The surface this binder covers is a stretch of helices on a putative pre-16S rRNA nuclease, together with a neighboring loop. It mixes hydrophobic side chains with charged and polar ones, and the binder is a 79-residue miniprotein that meets it with three helices.

Target sequence: MKRYIALDIGDVRIGVARSDIMGIIASPLETINRKKVKSVKRIAEICKENDTNLVVVGIPKSLDGEEKRQAEKVREYIEKLKKEIENLEIIEVDERFSTVIADNILKELNKNGAIEKRKVVDKVAASIILQTYLDMKK

Starting binder sequence: SLSEAQIAVIRRHLGESERQVRAIKGEPRPTMRGLRALRRIYHKLLVLEALAEGELREAVRDLREEVERRIRRYTRALN

This is the structural model for those sequences.
Amino acid sequence: MKRYIALDIGDVRIGVARSDIMGIIASPLETINRKKVKSVKRIAEICKENDTNLVVVGIPKSLDGEEKRQAEKVREYIEKLKKEIENLEIIEVDERFSTVIADNILKELNKNGAIEKRKVVDKVAASIILQTYLDMKK
Amino acid sequence: SLSEAQIAVIRRHLGESERQVRAIKGEPRPTMRGLRALRRIYHKLLVLEALAEGELREAVRDLREEVERRIRRYTRALN
């Protein structure tokens, strides 16, 4: 059995999560600052360190033009990953579906004051994306 | 930093999760319904842990780790 790595690819930061060896539980691994490191190389190192080529990627899926452009950026990044990482297997997950629980809790918290959604999402989005994928598998 | 009202919301969600886990623990054997409930609780706890601070975060983390162990156990038992 191999671990899964999950990526939440943003313009500035990439959230990284990892599954356990049995593919049951996802947990946060790190956040990559794209302005400070060569992110494609760092992801290749993470895959090697975890003996895996299985990478789950959250893709924004929508009819909205803005989300279409973001999805194109993510797919272009995936192509860079494929060039660097031999035998890379990409699994795409609709990230909108995987964030419903976070959205509901944040709505409740924002009734009592503003919380930056980005800070919360940056910390856990890759884990939620990966856990949603793992839960959908049998 | 979190307001007192926001801390209270997190504490309430933590308490709800604790009660749900306790109810699942009271069942005589693992079920798929219980496993699905544990998975939803796990997602919620991941979010709460990212939001919480100090002792509250530690309490959320403790429950998340217990839920994680139960998800592993339930998954093995139901496979």

Every structure and binding outcome here is a computational prediction, and none comes from an assay.

At the start, the binder's first helix lies against target residues E108, L109 and N112. Its second helix runs across the target's I101, I105, Q131 and D135, and its third sits by the target's D20, I24 and I25. Each mutant is built on the template, meaning the best design so far, and is compared with it. All mutations are in the binder.

What happens when H43S puts a small polar residue in the second helix?

Prediction: Binding is about the same. The histidine rests against the target's I101, Q131 and T132, whereas serine gives up that packing and hydrogen-bonds to the target's D135. The new bond may make up for the lost surface. The template is unchanged.

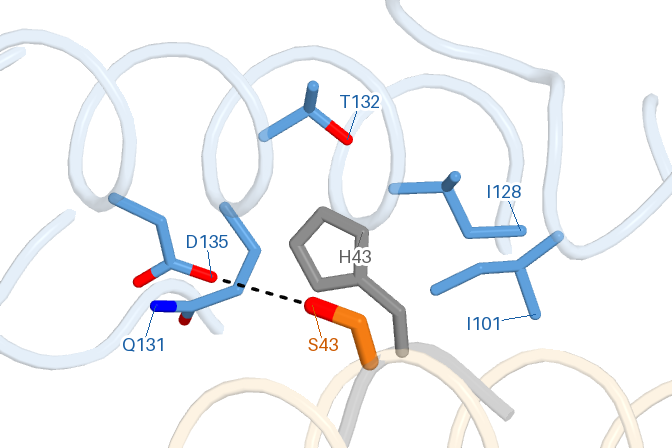
H43S near target I101, Q131, T132 and D135, with the old side chain gray, the new one orange and target residues blue. These views use one predicted model apiece and draw its polar contacts as dashes; only those that persist from model to model count as bonds in the text.

How does a hydrophobic ring fare at the same position, with H43F?

Prediction: Computed binding hardly moves. Phenylalanine keeps the contact with target Q131 but exchanges I101 and T132 for S127 and I128. Binder L46 gains packing on target V124, while binder Y42 loses it on Q131. The gains and losses seem to cancel, and H43 stays.

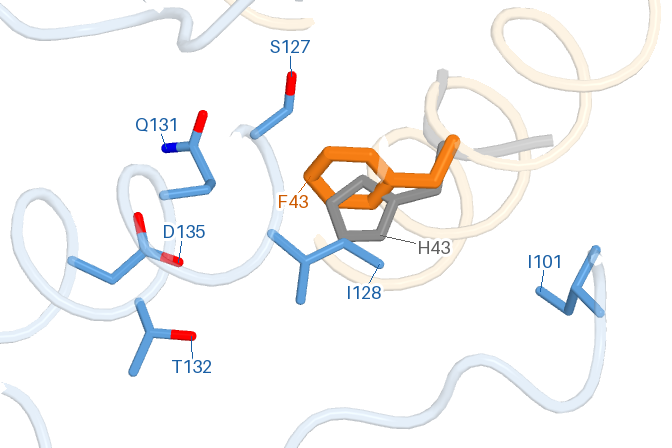
H43F beside target S127, I128 and Q131.

Can tyrosine stand in for a second-helix arginine, as in R39Y?

Prediction: The mutant is predicted to bind much more weakly. Arginine forms a salt bridge, a pairing of opposite charges, with the target's D135. Tyrosine hydrogen-bonds to D135 and adds packing on Q131, but it is neutral. Binder A5 and Q6 also lose contacts around target N112. The charge probably matters here, and the template keeps R39.

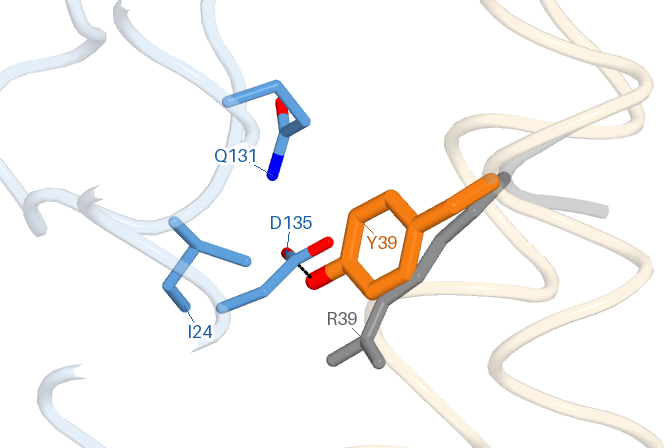
R39Y with target Q131 and D135.

What if E68L and T75M together make the third helix more hydrophobic?

Prediction: Binding goes down. Leucine lies against target I25 as the glutamate does, and methionine against target I24 as the threonine does, so neither finds a new partner. Far away, binder A5 and Q6 again slip from target N112. The loss cannot be assigned to either mutation, and both are dropped.

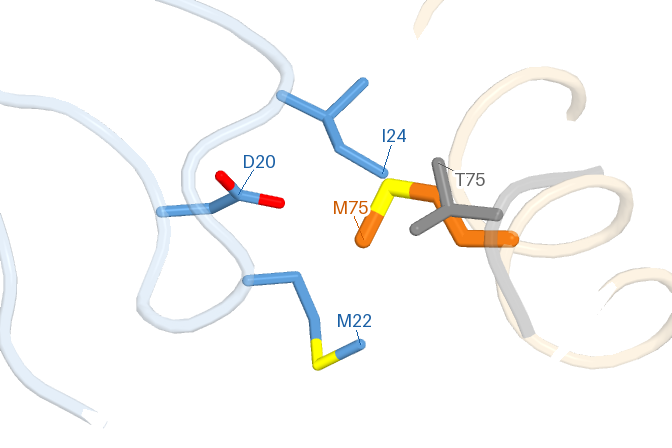
T75M near target D20, M22 and I24, with the old binder overlaid on the new pose.

What comes of pairing Q6L in the first helix with E68M in the third?

Prediction: Computed binding is weaker. Q6 hydrogen-bonds to the target backbone at L109 and G113 and nestles against L109, N112 and I115. A leucine side chain cannot make such bonds, and this one only grazes target A114 and I115. M68 has no lasting contact in place of the glutamate's with target I25, and the binder shifts position. Losing the glutamine is a plausible cause, though it is not tested alone. Neither mutation is kept.

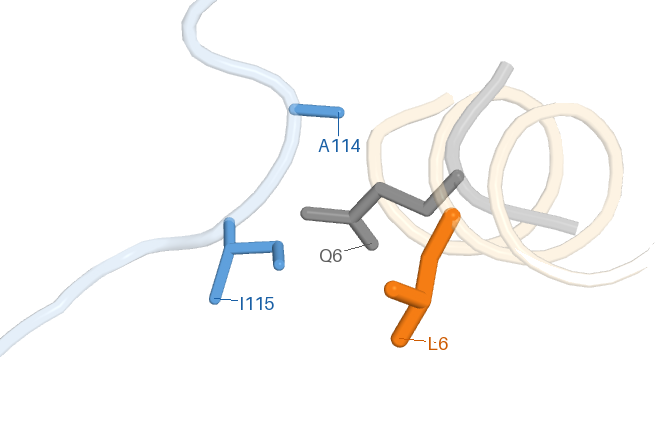
Q6L near target A114 and I115, with the old binder overlaid on the new pose.

What does K44M do in the second helix?

Prediction: There is no real change in binding. Lysine only brushes the target's I101 and I105, and methionine settles against both, as suits a hydrophobic side chain. However, binder L48 loses its contact with I105 and binder Q6 loses part of its hold, which may offset the gain. K44 remains.

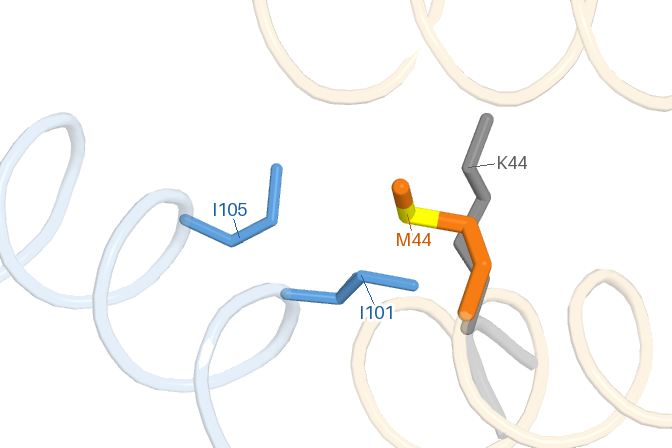
K44M beside target I101 and I105.

How does the smaller ring of Y42H affect the second helix's fit?

Prediction: This mutant is predicted to bind more tightly. Tyrosine touches target I25 and Q131 and hydrogen-bonds to the backbone of A26, while histidine retains only Q131. Next door, binder H43 leaves Q131 for target S98, packing there and bonding to its backbone. The smaller ring may let the helix seat differently, although the contacts do not clearly explain the gain. Y42H enters the template.

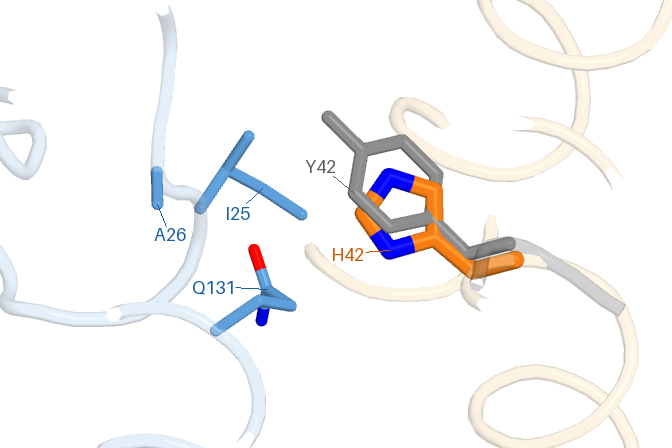
Y42H with target I25, A26 and Q131.

One helical turn along, what is the effect of L46M?

Prediction: Computed binding goes up. The branched leucine scarcely reaches the target's V124 and I128, whereas the longer, more flexible methionine lies against S127, I128 and Q131. It seems to fill space that leucine leaves open, outweighing a lost hydrogen bond from binder S3 to the backbone of target N112. The template now carries Y42H and L46M.

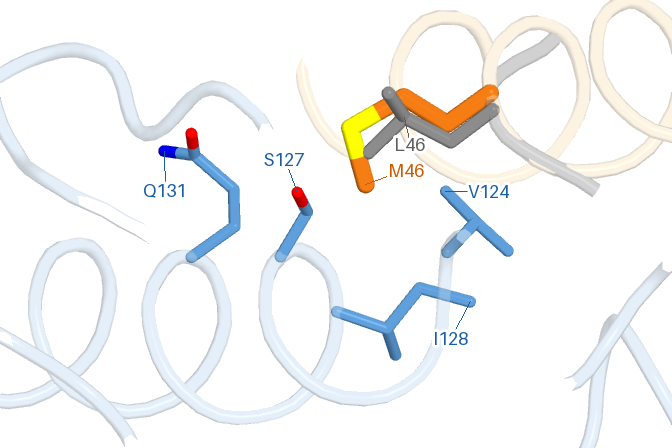
L46M among target V124, S127, I128 and Q131.

What follows when H43W is combined with R72I in the third helix?

Prediction: Binding drops sharply. Tryptophan touches target T99 and I128 but gives up the histidine's contacts with S98 and I101. Isoleucine lies on target I24 and I25 but cannot keep the arginine's salt bridge to D20. Too much bulk at 43, a missing polar partner for D20, or both could be responsible. The template takes neither mutation.

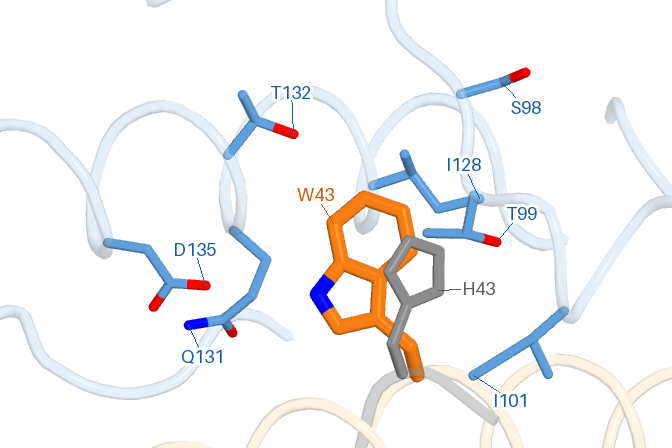
H43W with target S98, T99, I101 and I128.

Does reversing a third-helix charge with E58R matter?

Prediction: Binding stays roughly level. Neither glutamate nor arginine makes a sustained contact with the target, which probably explains the indifference. E58 is retained.

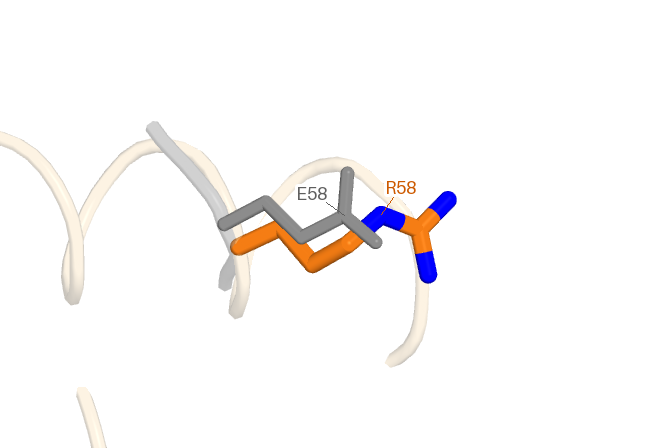
E58R, with no target residue close enough to be drawn.

What happens if I71R places a charge in the third helix?

Prediction: Binding is far weaker. Isoleucine sits against target I25, a match of two hydrophobic side chains, and arginine hardly touches it. Binder R39 also loses its salt bridge to target D135, and binder H42 leaves target Q131. A new bridge from binder E53 to target K117 does not rescue the mutant. I71 appears to help seat the neighboring helix as well as its own, and it stays.

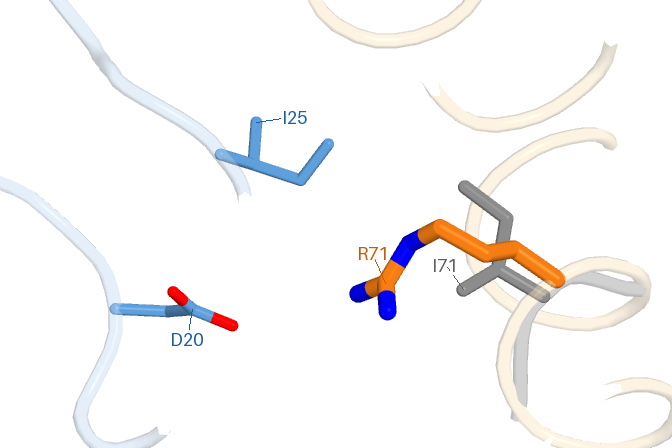
I71R near target D20 and I25, with the old binder overlaid on the new pose.

And what about removing the adjacent charge, with R72Q?

Prediction: The mutant is expected to bind about as well as the template. Glutamine replaces the salt bridge to target D20 with a hydrogen bond and still rests on I25. A neutral polar partner thus seems enough for D20, something the earlier isoleucine cannot offer. The template keeps R72.

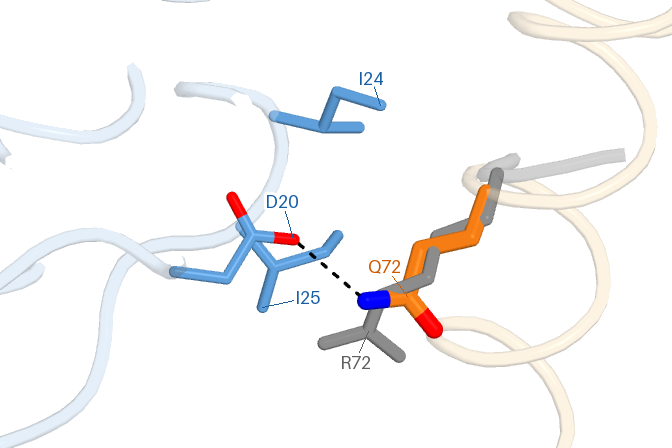
R72Q with target D20, I24 and I25.

How does H43F behave now that H42 and M46 are in place?

Prediction: Once again, binding is essentially unchanged. Phenylalanine loses the histidine's hydrogen bond to the backbone of target S98, keeps I101 and I128, and adds Q131 and T132. Extra packing apparently balances the lost bond, and the mutation is not adopted.

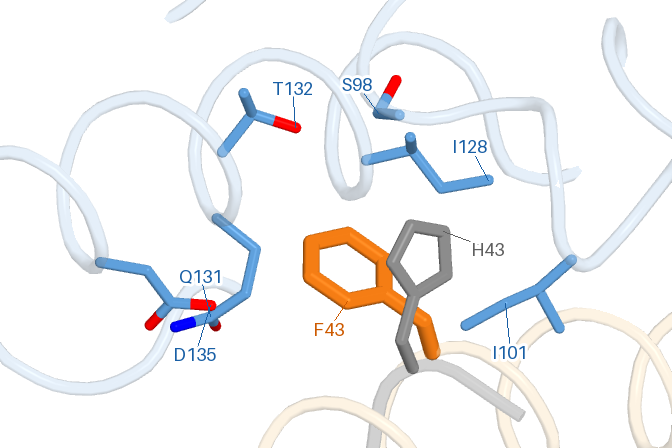
H43F amid target S98, I101, I128, Q131 and T132.

What results from changing two second-helix leucines, with L48K and L51M?

Prediction: Computed binding falls steeply. L48 packs against target I105, but lysine only skims L109. Methionine keeps the contact of L51 with target L109 and adds L106. In the first helix, R12 and H13 lose their bonds to target E108. A charge beside this hydrophobic patch is a likely culprit, but the mutations are not separated. Both leucines stay.

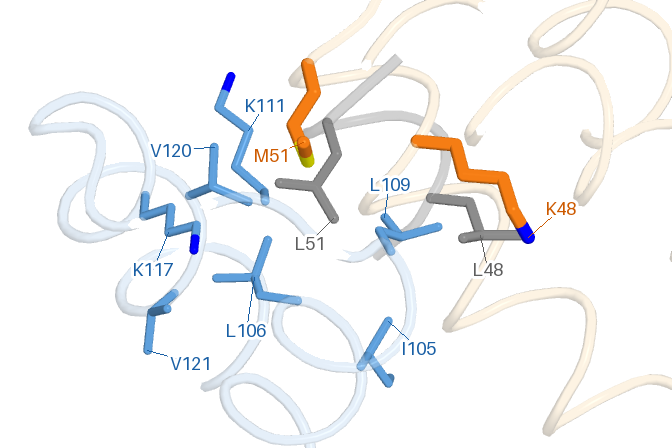
L48K and L51M near target I105, L106, L109 and V120.

How does the second helix respond to H42Q together with A50V?

Prediction: The mutant is predicted to bind far more weakly. Glutamine keeps the histidine's packing on target Q131 and adds a hydrogen bond to it. Valine presses on target V120 and K123, where alanine only brushes V120 and V124. These apparent gains do not explain the loss, a reminder that more contact need not mean a better fit. Both mutations are discarded.

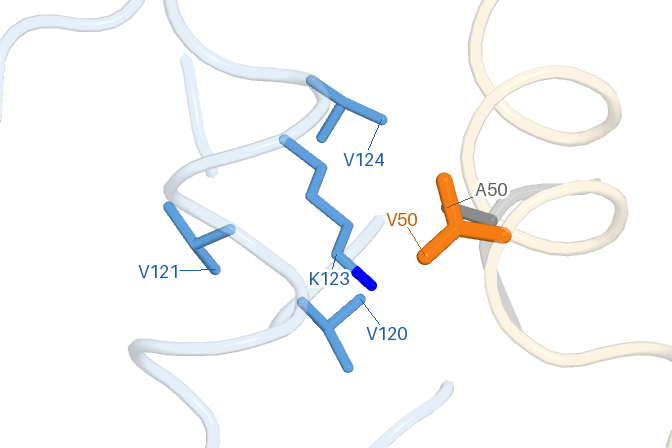
A50V beside target V120, K123 and V124.

What if H13R in the first helix and H43K in the second replace histidines with positive side chains?

Prediction: Binding is stronger. H13 hydrogen-bonds to target E108, while arginine forms a salt bridge with it, hydrogen-bonds to N104 and lies along I105. Lysine gives up the contacts of H43 with target S98 and I128, keeps I101 and makes a salt bridge to D135. Both pair a positive charge with an acidic residue, which may explain the gain, though neither can be credited alone. Both join the template.

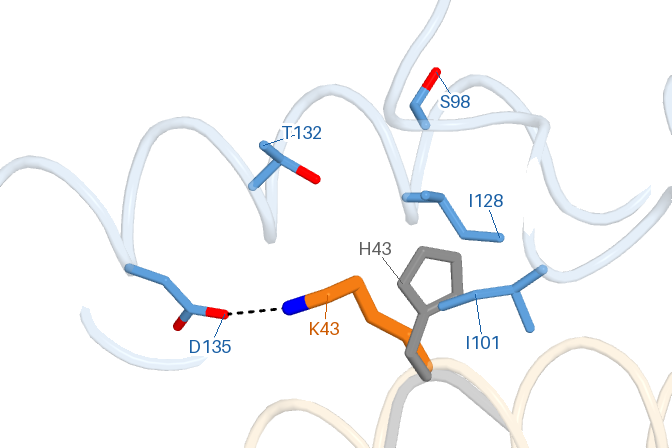
H43K with target S98, I101, I128 and D135.

What does N79R do at the binder's C-terminus?

Prediction: Computed binding is much the same. Asparagine only grazes target K138, and arginine finds no stable partner, so this position seems to contribute little. N79 stays.

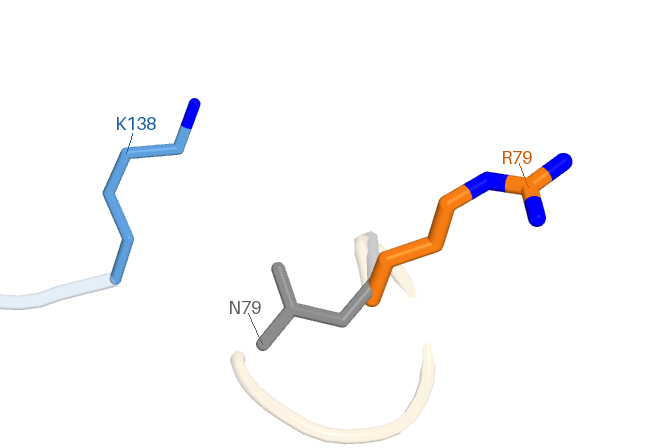
N79R near target K138.

The best design overall carries H13R, Y42H, H43K and L46M. It is predicted to bind far more tightly than the starting binder, with a confidently modelled interface.

Final binder sequence: SLSEAQIAVIRRRLGESERQVRAIKGEPRPTMRGLRALRRIHKKLMVLEALAEGELREAVRDLREEVERRIRRYTRALN

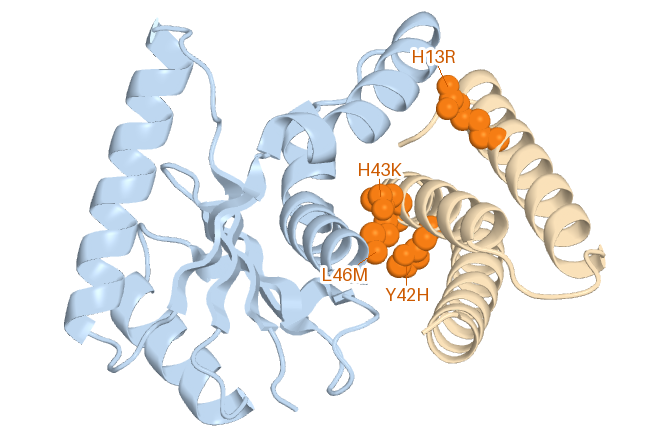
The final complex, with the target pale blue, the binder pale orange and side chains that differ from the start as orange spheres.

The predictions favor a binder with a hydrophobic center flanked by polar and charged contacts. Binder V47, L48 and L51 cover the target's patch around I105 and L109, I71 rests on target I25, and a flexible methionine at 46 reaches target Q131. At 42, histidine is preferred to tyrosine. Positive side chains face the target's acids, with R12 and R13 at E108 and with R39 and K43 at D135, although 43 also tolerates serine and phenylalanine. Binder Q6 bonds to the target backbone, and either arginine or glutamine at 72 serves target D20.

The same predictions argue against trading the charge at 39 for tyrosine or putting arginine at 71. More tentatively, since these mutations are seen only in pairs, they disfavor leucine at 6, tryptophan at 43, lysine at 48, valine at 50, isoleucine at 72 and hydrophobic replacements at 68. They reward side chains that match the shape and charge of the target surface, while extra bulk or hydrophobicity is no dependable gain.